The target was a phasin from Tardiphaga, possibly a single domain of the protein, and the binder was a nanobody (VHH).

Target sequence: MFASTLVAMTEASLLGFEASRVVALRMQVFMLGGTAAWDEADLMVREKTKAFGRAFLDLAAGSSQSAVCADLRTIVKENYDRLSERH

Starting nanobody: DVQLVESGGGLVQPGGSLRLSCAASGRDFEYYNVGWFRQAPGKEREFVVAITFAGRTADAVSLEGRFTISRDNAKNTVYLQINSLRPEDTAVYYCASTRPRPYNNLDDPNYYAYWGQGTLVTVSS

Computed backbone of the complex, before any changes:
């Protein structure tokens, strides 16, 4: 019982830290501009819209806050991985 | 992980047309960039055409616009239409996909993380 609350708080804190890393990488793309910036903004809007809708439906269907947070952390990690790799 | 399965290859006559399909499994394929490559016997893999998640396309100039890519996100499928087939188009055609990364060349095979098994197209009379 208290262990699940501690896990939920820890995962929310990690999500916040992980998301801040993605924001930093996106700001670099936006500062350089061009089609890469436009594409990243477009992708961000499409993905956030779908991720928030899915999170809302999952909570309404009875998923725990911890399970929804873990799913969001997966999305954030995927964005970190693709944004940190350059050619 | 995304799995890609190409289909639609076969034997066709010169001047004919063929449509290849690349069916994807996995979530969120609509956010992926997709490319088509080909490899003829004894040759290196060659870029054909690509489409981004946003619908922009790029093709190899040497193919003279005979190759058209499109996507149907509702079916998780990308199509390659090949027109005016020539014997030099004989090759194994590969579908490849990846999550977009900024500042990447769509014609670089190293850009793509996931590859299909290939489908053979043979052009002969």
């Amino acid at each position: 019982m208290f262990a699940s609350t501690l896990v939920a708080m820890t995962e929310a804190s990690l999500l916040g830290f992980e998301a801040s890393r993605v924001v930093a990488l996106r700001m670099q793309v936006f500062m350089l501009g061009g089609t890469a910036a436009w594409d990243e903004a477009d992708l961000m809007v499409r993905e956030k819209t779908k991720a928030f809708g899915r999170a809302f439906l999952d909570l309404a269907a009875g998923s725990s806050q911890s399970a929804v947070c873990a799913d969001l952390r997966t999305i954030v990690k995927e964005n970190y991985d693709r944004l940190s790799e350059r050619h | 992980d995304v799995q890609l399965v190409e289909s639609g290859g076969g034997l066709v006559q010169p001047g004919g047309s063929l449509r290849l399909s690349c069916a994807a499994s996995g979530r969120d394929f609509e956010y992926y960039n997709v490319g088509w490559f080909r490899q003829a016997p004894g040759k290196e893999r060659e870029f054909v055409v690509a489409i981004t998640f946003a619908g922009r396309t790029a093709d190899a100039v040497s193919l003279e616009g005979r190759f058209t890519i499109s996507r149907d996100n509702a079916k998780n499928t990308v199509y390659l239409q090949i027109n005016s087939l020539r014997p030099e188009d004989t090759a194994v055609y590969y579908c490849a996909s990846t999550r977009p990364r900024p500042y990447n060349n769509l014609d670089d095979p190293n850009y793509y993380a996931y590859w299909g098994q290939g489908t053979l197209v043979t052009v002969s009379s």

The site was mostly helical and highly charged. Acidic target residues such as D39, E47 and E78 lay among the basic R46, K50, R54 and R82, with nonpolar surface at V29, L32, L43, I75 and L83 and a loop from E85 to H87. Numbering runs sequentially along each chain and follows no antibody scheme.

All structures and effects on binding here were computed, so they are plausible estimates rather than measurements. Each design was made from, and compared with, the best one up to that point, called the parent sequence.

## Design 1: Y31W/N105P

The Y31W/N105P variant was predicted to bind less strongly and was dropped. In CDR1, Y31 had rested against target L43, R46, E47 and K50 and hydrogen bonded to the R46 backbone. Tryptophan kept those neighbours but lost the bond, and binder D28 lost its salt bridge to target R54. Position 105 in CDR3 made no steady contact before or after, though proline could have altered the loop. Either mutation may have been responsible.

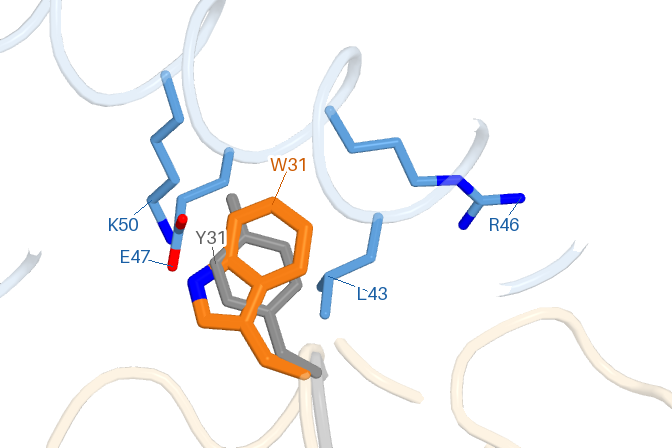
Y31W beside target L43, R46, E47 and K50, with the old side chain gray, the new one orange and target residues blue. Only one of the repeated predictions is pictured each time, with dashes for its possible hydrogen bonds; the description keeps to bonds found in a majority of the models.

## Design 2: R99D

Introducing R99D lowered the predicted affinity, so arginine stayed. This CDR3 residue had formed salt bridges with target E47 and E78, hydrogen bonded to N79 and lain against R82 despite their like charges. The variant could not be placed confidently on the target. Aspartate was presumably too short for these partners and repelled by the glutamates.

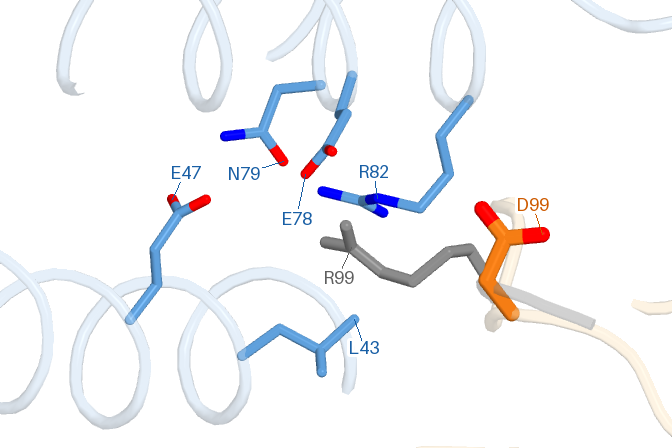
R99D with target E47, E78, N79 and R82.

## Design 3: N33D/Y103F/N104L

As a result of N33D/Y103F/N104L, predicted affinity increased, and this became the parent sequence. In CDR3, Y103 had touched target L32 and A36, whereas F103 lay against Q28, V29, L32 and R86. Binder N104 had lacked a steady partner, but L104 reached target E85, R86 and H87. Position 33 in CDR1 stayed out of contact, and binder D28 lost its bridge to target R54. Broader nonpolar packing by CDR3 plausibly explained the gain, though no mutation was isolated.

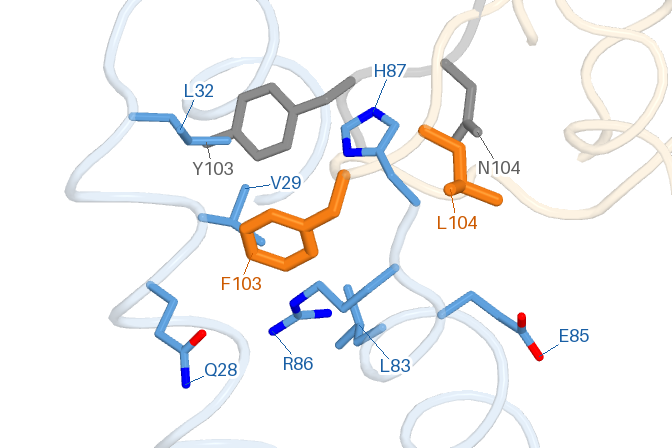
Y103F and N104L with target Q28, V29, L32, E85, R86 and H87.

## Design 4: R27S/F53T/R56Y

The R27S/F53T/R56Y variant was expected to bind far less strongly and was discarded. In CDR2, F53 had covered target D39, L43 and R46, while R56 had touched target T35 and paired with D39. No reliable binding arrangement emerged. Losing these contacts may have outweighed any relief from removing the charge of CDR1 residue R27 near target R54.

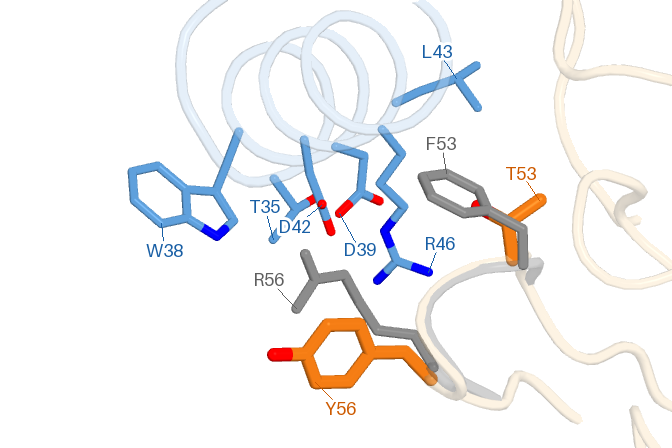
F53T and R56Y overlaid on the parent's pose, near target T35, D39, L43 and R46.

## Design 5: F103Y/L104I

Introducing F103Y/L104I sharply lowered the modelled affinity, and neither mutation was kept. Tyrosine returned to target L32 and A36, giving up Q28, V29 and R86, and isoleucine lost leucine's hold on the target loop. An added hydroxyl and a shifted branch are small changes, so this patch appeared sensitive to polarity, shape or both.

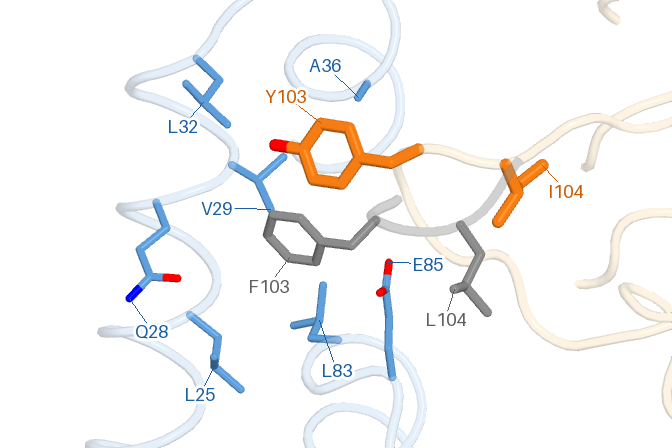
F103Y and L104I with target Q28, V29, L32, A36 and E85.

## Design 6: Y31W

As a result of Y31W, computed affinity rose, and tryptophan entered the parent sequence. Y31 had contacted target L43, R46 and K50, while the larger ring spanned L43, E47, K50 and the nonpolar I75. The rest of CDR1 engaged more fully too: R27 formed a salt bridge with target D71, D28 regained target R54, and E30 settled against target K50. The setback in design 1 therefore probably reflected N105P or the different sequence background.

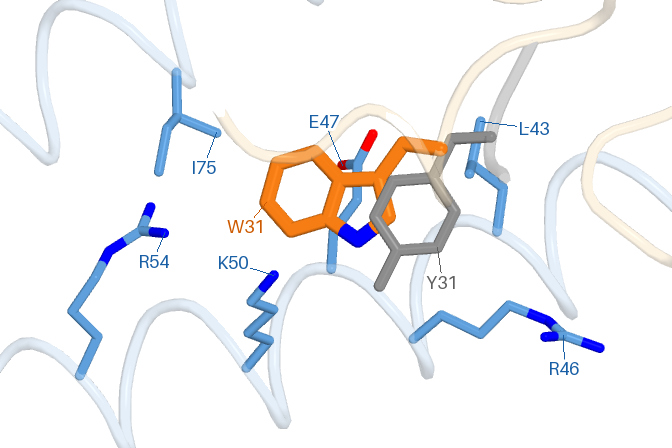
Y31W among target L43, R46, E47, K50, R54 and I75.

## Design 7: P102D

The P102D variant was predicted to bind much more weakly, so proline remained. In CDR3, P102 had nestled against target V29 and L83, and with aspartate the complex became uncertain. A carboxylate is costly to bury against such nonpolar residues, and the loop may also have needed proline's rigidity.

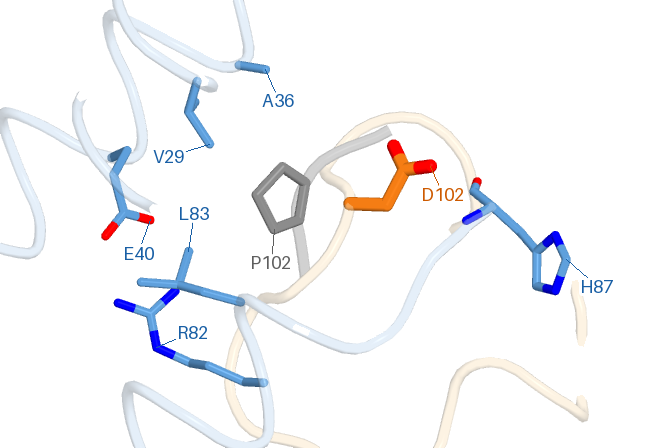
P102D superimposed on the parent's pose, with target V29, E40, R82 and L83.

## Design 8: Y32A/R99G

Introducing Y32A/R99G greatly reduced the expected affinity, and the parent sequence stood. Glycine had no side chain to replace R99's links to target E47, E78 and N79, and the binder found no dependable placement. This agreed with design 2, although Y32 in CDR1, which had no steady target contact, might have contributed by supporting the loops.

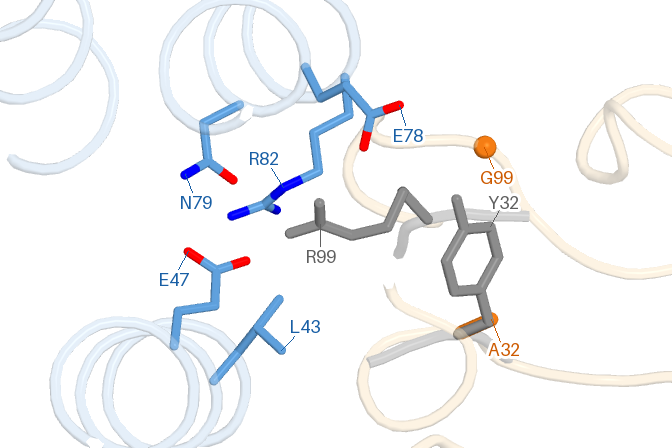
Y32A and R99G laid onto the parent's pose, with target E47, E78, N79 and R82.

## Design 9: W31Y/F103Y/L104P

As a result of W31Y/F103Y/L104P, predicted affinity fell steeply, and the variant was set aside. Y31 regained target R46 but lost K50 and I75. Y103 kept target A36 without V29 or L32, and P104 let go of target H87. Elsewhere, binder R27, E30 and F53 lost some packing, while R56 gained target T35. The interface thinned in several places, so the cost could not be assigned to one mutation.

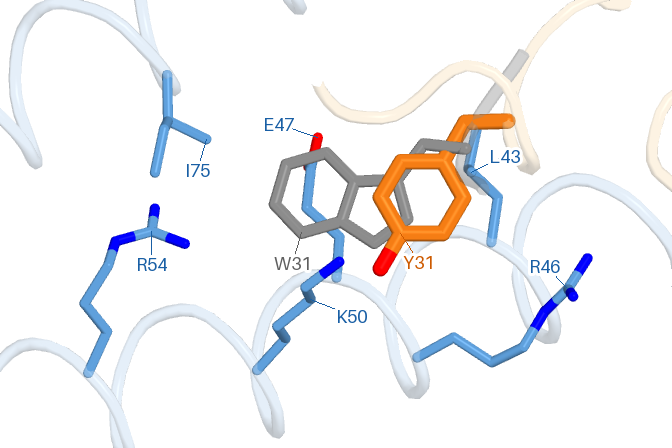
W31Y with target L43, R46, E47, K50 and I75.

## Design 10: R27N/D28Y/R56F

The R27N/D28Y/R56F variant was modelled as a far weaker binder and was not retained. Neutral side chains replaced the salt bridges from R27 to target D71, from D28 to target K50 and R54, and from R56 to target D39. No convincing complex resulted, suggesting that aromatic bulk was a poor substitute for charge pairing here.

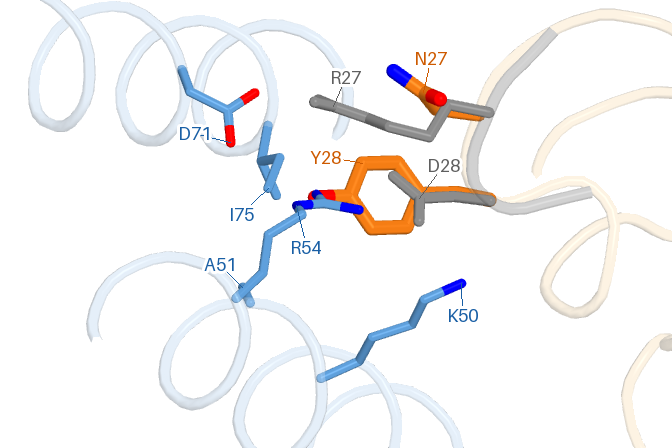
R27N and D28Y overlaid on the parent's pose, near target K50, R54 and D71.

## Design 11: D28E/F53I/R56K

Introducing D28E/F53I/R56K cut the computed affinity severely, and the parent sequence was unchanged. Charges were conserved, but glutamate offered a longer reach toward target K50 and R54, and lysine a different charged group to target D39. Isoleucine removed the ring that had covered target D39, D42, L43 and R46. With the binding geometry unresolved, these effects could not be separated.

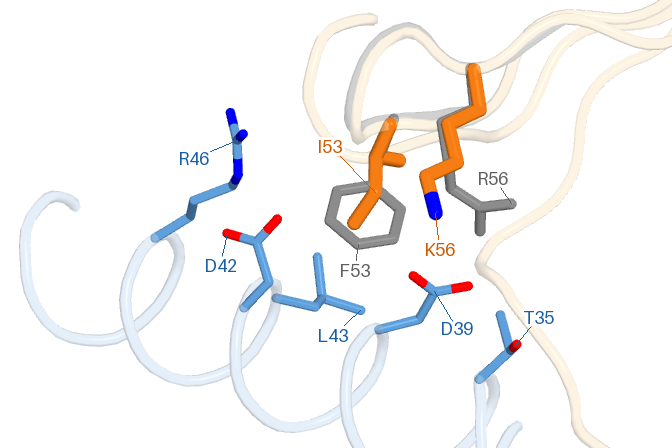
F53I and R56K laid onto the parent's pose, with target D39, D42, L43 and R46.

## Design 12: R99N/R101E/F103Y

As a result of R99N/R101E/F103Y, expected affinity decreased greatly, and none of these CDR3 mutations was kept. Asparagine removed the charge facing target E47 and E78. R101 had leaned on target R82 and formed a salt bridge with E85, which glutamate would tend to repel. Tyrosine added polarity near target V29, L32 and A36. Any of these could have hurt, and there was no trustworthy structure to distinguish them.

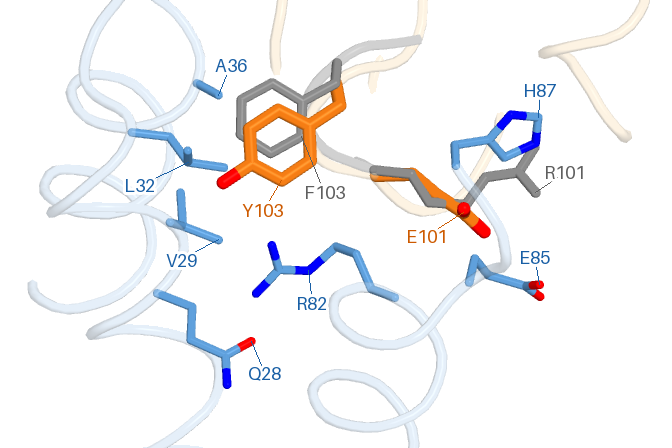
R101E and F103Y with target V29, L32, A36, R82 and E85.

## Design 13: P100A/F103L

The P100A/F103L variant was predicted to bind far less strongly and was dropped. In CDR3, P100 had touched target L43 while its backbone hydrogen bonded to target R82. Alanine could make that bond in principle but may have loosened the loop, and leucine may have fitted target V29, L32 and A36 less well than a ring. The variant's placement was too uncertain to confirm either idea.

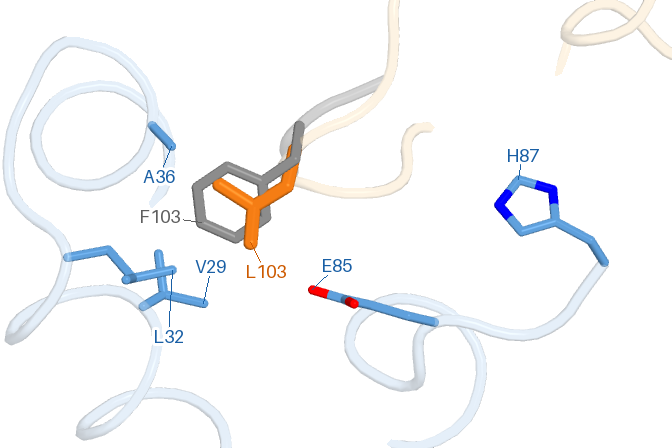
F103L beside target V29, L32 and A36.

## Design 14: A58D/L106P

Introducing A58D/L106P raised the predicted affinity, and both mutations joined the parent sequence. Neither position 58 in CDR2 nor position 106 in CDR3 touched the target steadily before or after, so their own contacts did not explain the gain. Proline may have steadied CDR3, where F103 now made a backbone hydrogen bond to target H87, but A58D could equally have contributed.

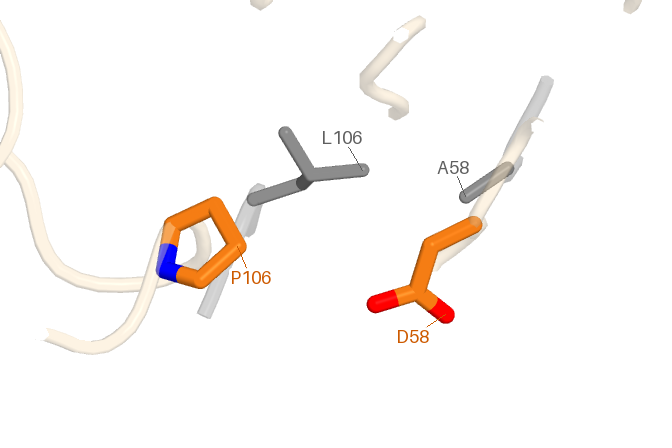
A58D and L106P, with no target residue near enough to draw.

## Design 15: R27H/F103Y

As a result of R27H/F103Y, modelled affinity dropped sharply, and the parent sequence was retained. R27 had lain against target R54 and paired with D71, whereas histidine made no lasting contact. Y103 kept target V29, L32 and R86 and gained a hydrogen bond to R86, but lost Q28 and the bond to H87. Binder D28 lost its bridge to target R54, binder W31 traded target I75 for R46, and binder R101 left target R82. The new hydrogen bond apparently could not offset these losses.

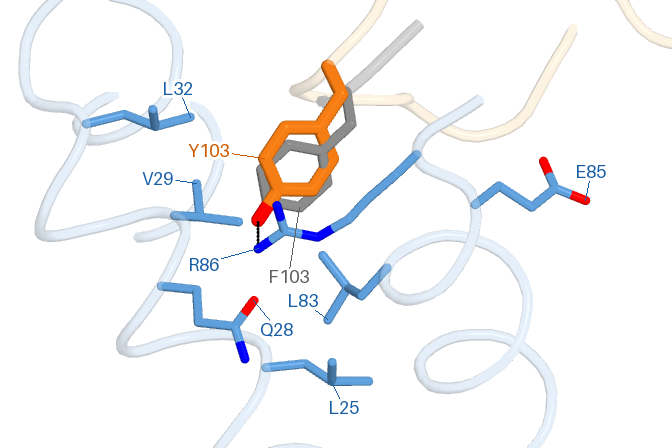
F103Y with target Q28, V29, L32 and R86.

## Design 16: F53I

The F53I variant was expected to bind much less strongly, so phenylalanine stayed. Its ring had spread across target D39, D42, L43 and R46. Isoleucine packed only against L43, with a backbone hydrogen bond to R46, and binder E30 lost its packing against target K50. A flat ring seemed better suited to this helix face, and the mutation could have accounted for much of the loss in design 11.

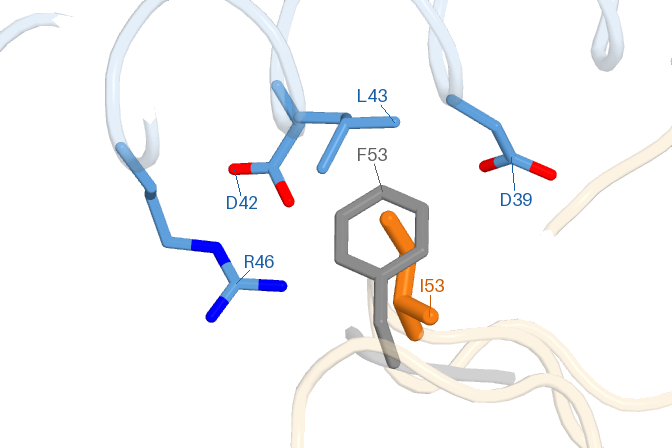
F53I against target D39, D42, L43 and R46.

## Design 17: R56K/R101I

Introducing R56K/R101I lowered the computed affinity by a wide margin, and the variant was discarded. Isoleucine could not preserve R101's salt bridge to target E85, and lysine may have paired less well than R56 with target D39. No clear binding mode emerged, leaving each mutation's share unknown.

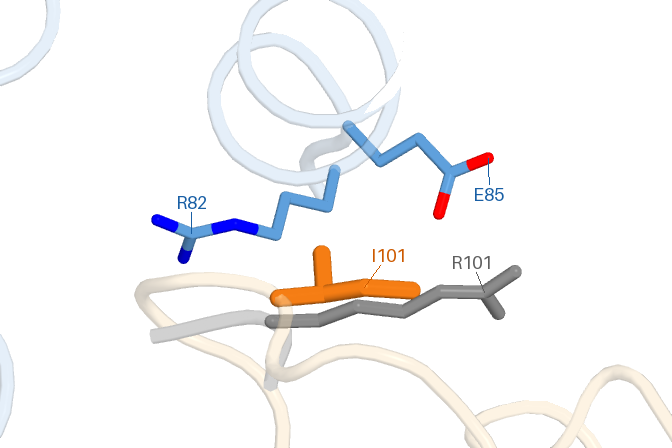
R101I superimposed on the parent's pose, with target R82 and E85.

## Design 18: R27Y/P102E

As a result of R27Y/P102E, predicted affinity decreased steeply, and neither mutation was carried forward. Tyrosine removed the charge that had paired with target D71, while glutamate replaced the proline lying against target V29 and L83. As in design 7, an acid at binder position 102 came with an ill-defined complex, though R27Y may have added to the loss.

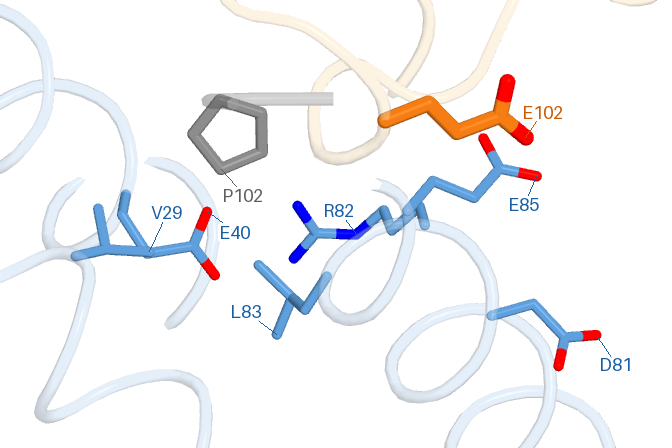
P102E overlaid on the parent's pose, near target V29, E40, R82 and L83.

## The best design and what the target favored

Design 14 was the best overall. It carried Y31W/N33D/A58D/Y103F/N104L/L106P, had a confidently modelled interface and was predicted to bind far better than the starting nanobody.

Final sequence: DVQLVESGGGLVQPGGSLRLSCAASGRDFEWYDVGWFRQAPGKEREFVVAITFAGRTDDAVSLEGRFTISRDNAKNTVYLQINSLRPEDTAVYYCASTRPRPFLNPDDPNYYAYWGQGTLVTVSS

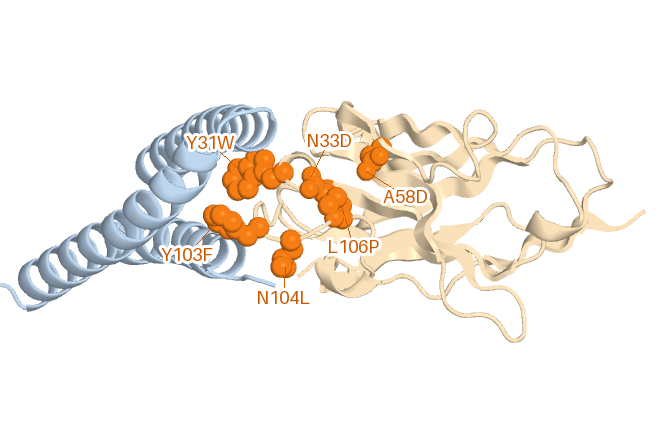
The whole final complex, with the target pale blue, the binder pale orange and side chains that differ from the start as orange spheres.

The predictions favored broad aromatic side chains on the target helices: tryptophan at binder position 31, reaching target I75, and phenylalanine at 53, over target D39, D42, L43 and R46. In CDR3 they favored arginine at 99 for target E47 and E78, and proline at 102 for target V29 and L83. These preferences had the clearest support because each was tested by a single mutation.

Evidence from combined mutations favored nonpolar F103 and L104 against target V29, L32 and the loop, with P100 retained. It also supported keeping the charge pairs of binder R27, D28, R56 and R101 with target D71, K50 and R54, D39, and E85, respectively. Binder D33, D58 and P106 accompanied gains, but their individual value remained unknown.

The predictions argued against acids at binder positions 99 and 102, smaller branched residues at 53, and neutral replacements for the salt bridges. Every return to tyrosine at 103 also fared badly, though always alongside other mutations. Even swaps that kept a residue's charge or nonpolar character appeared in much weaker predicted binders, suggesting that this site required matching shape as well as chemistry.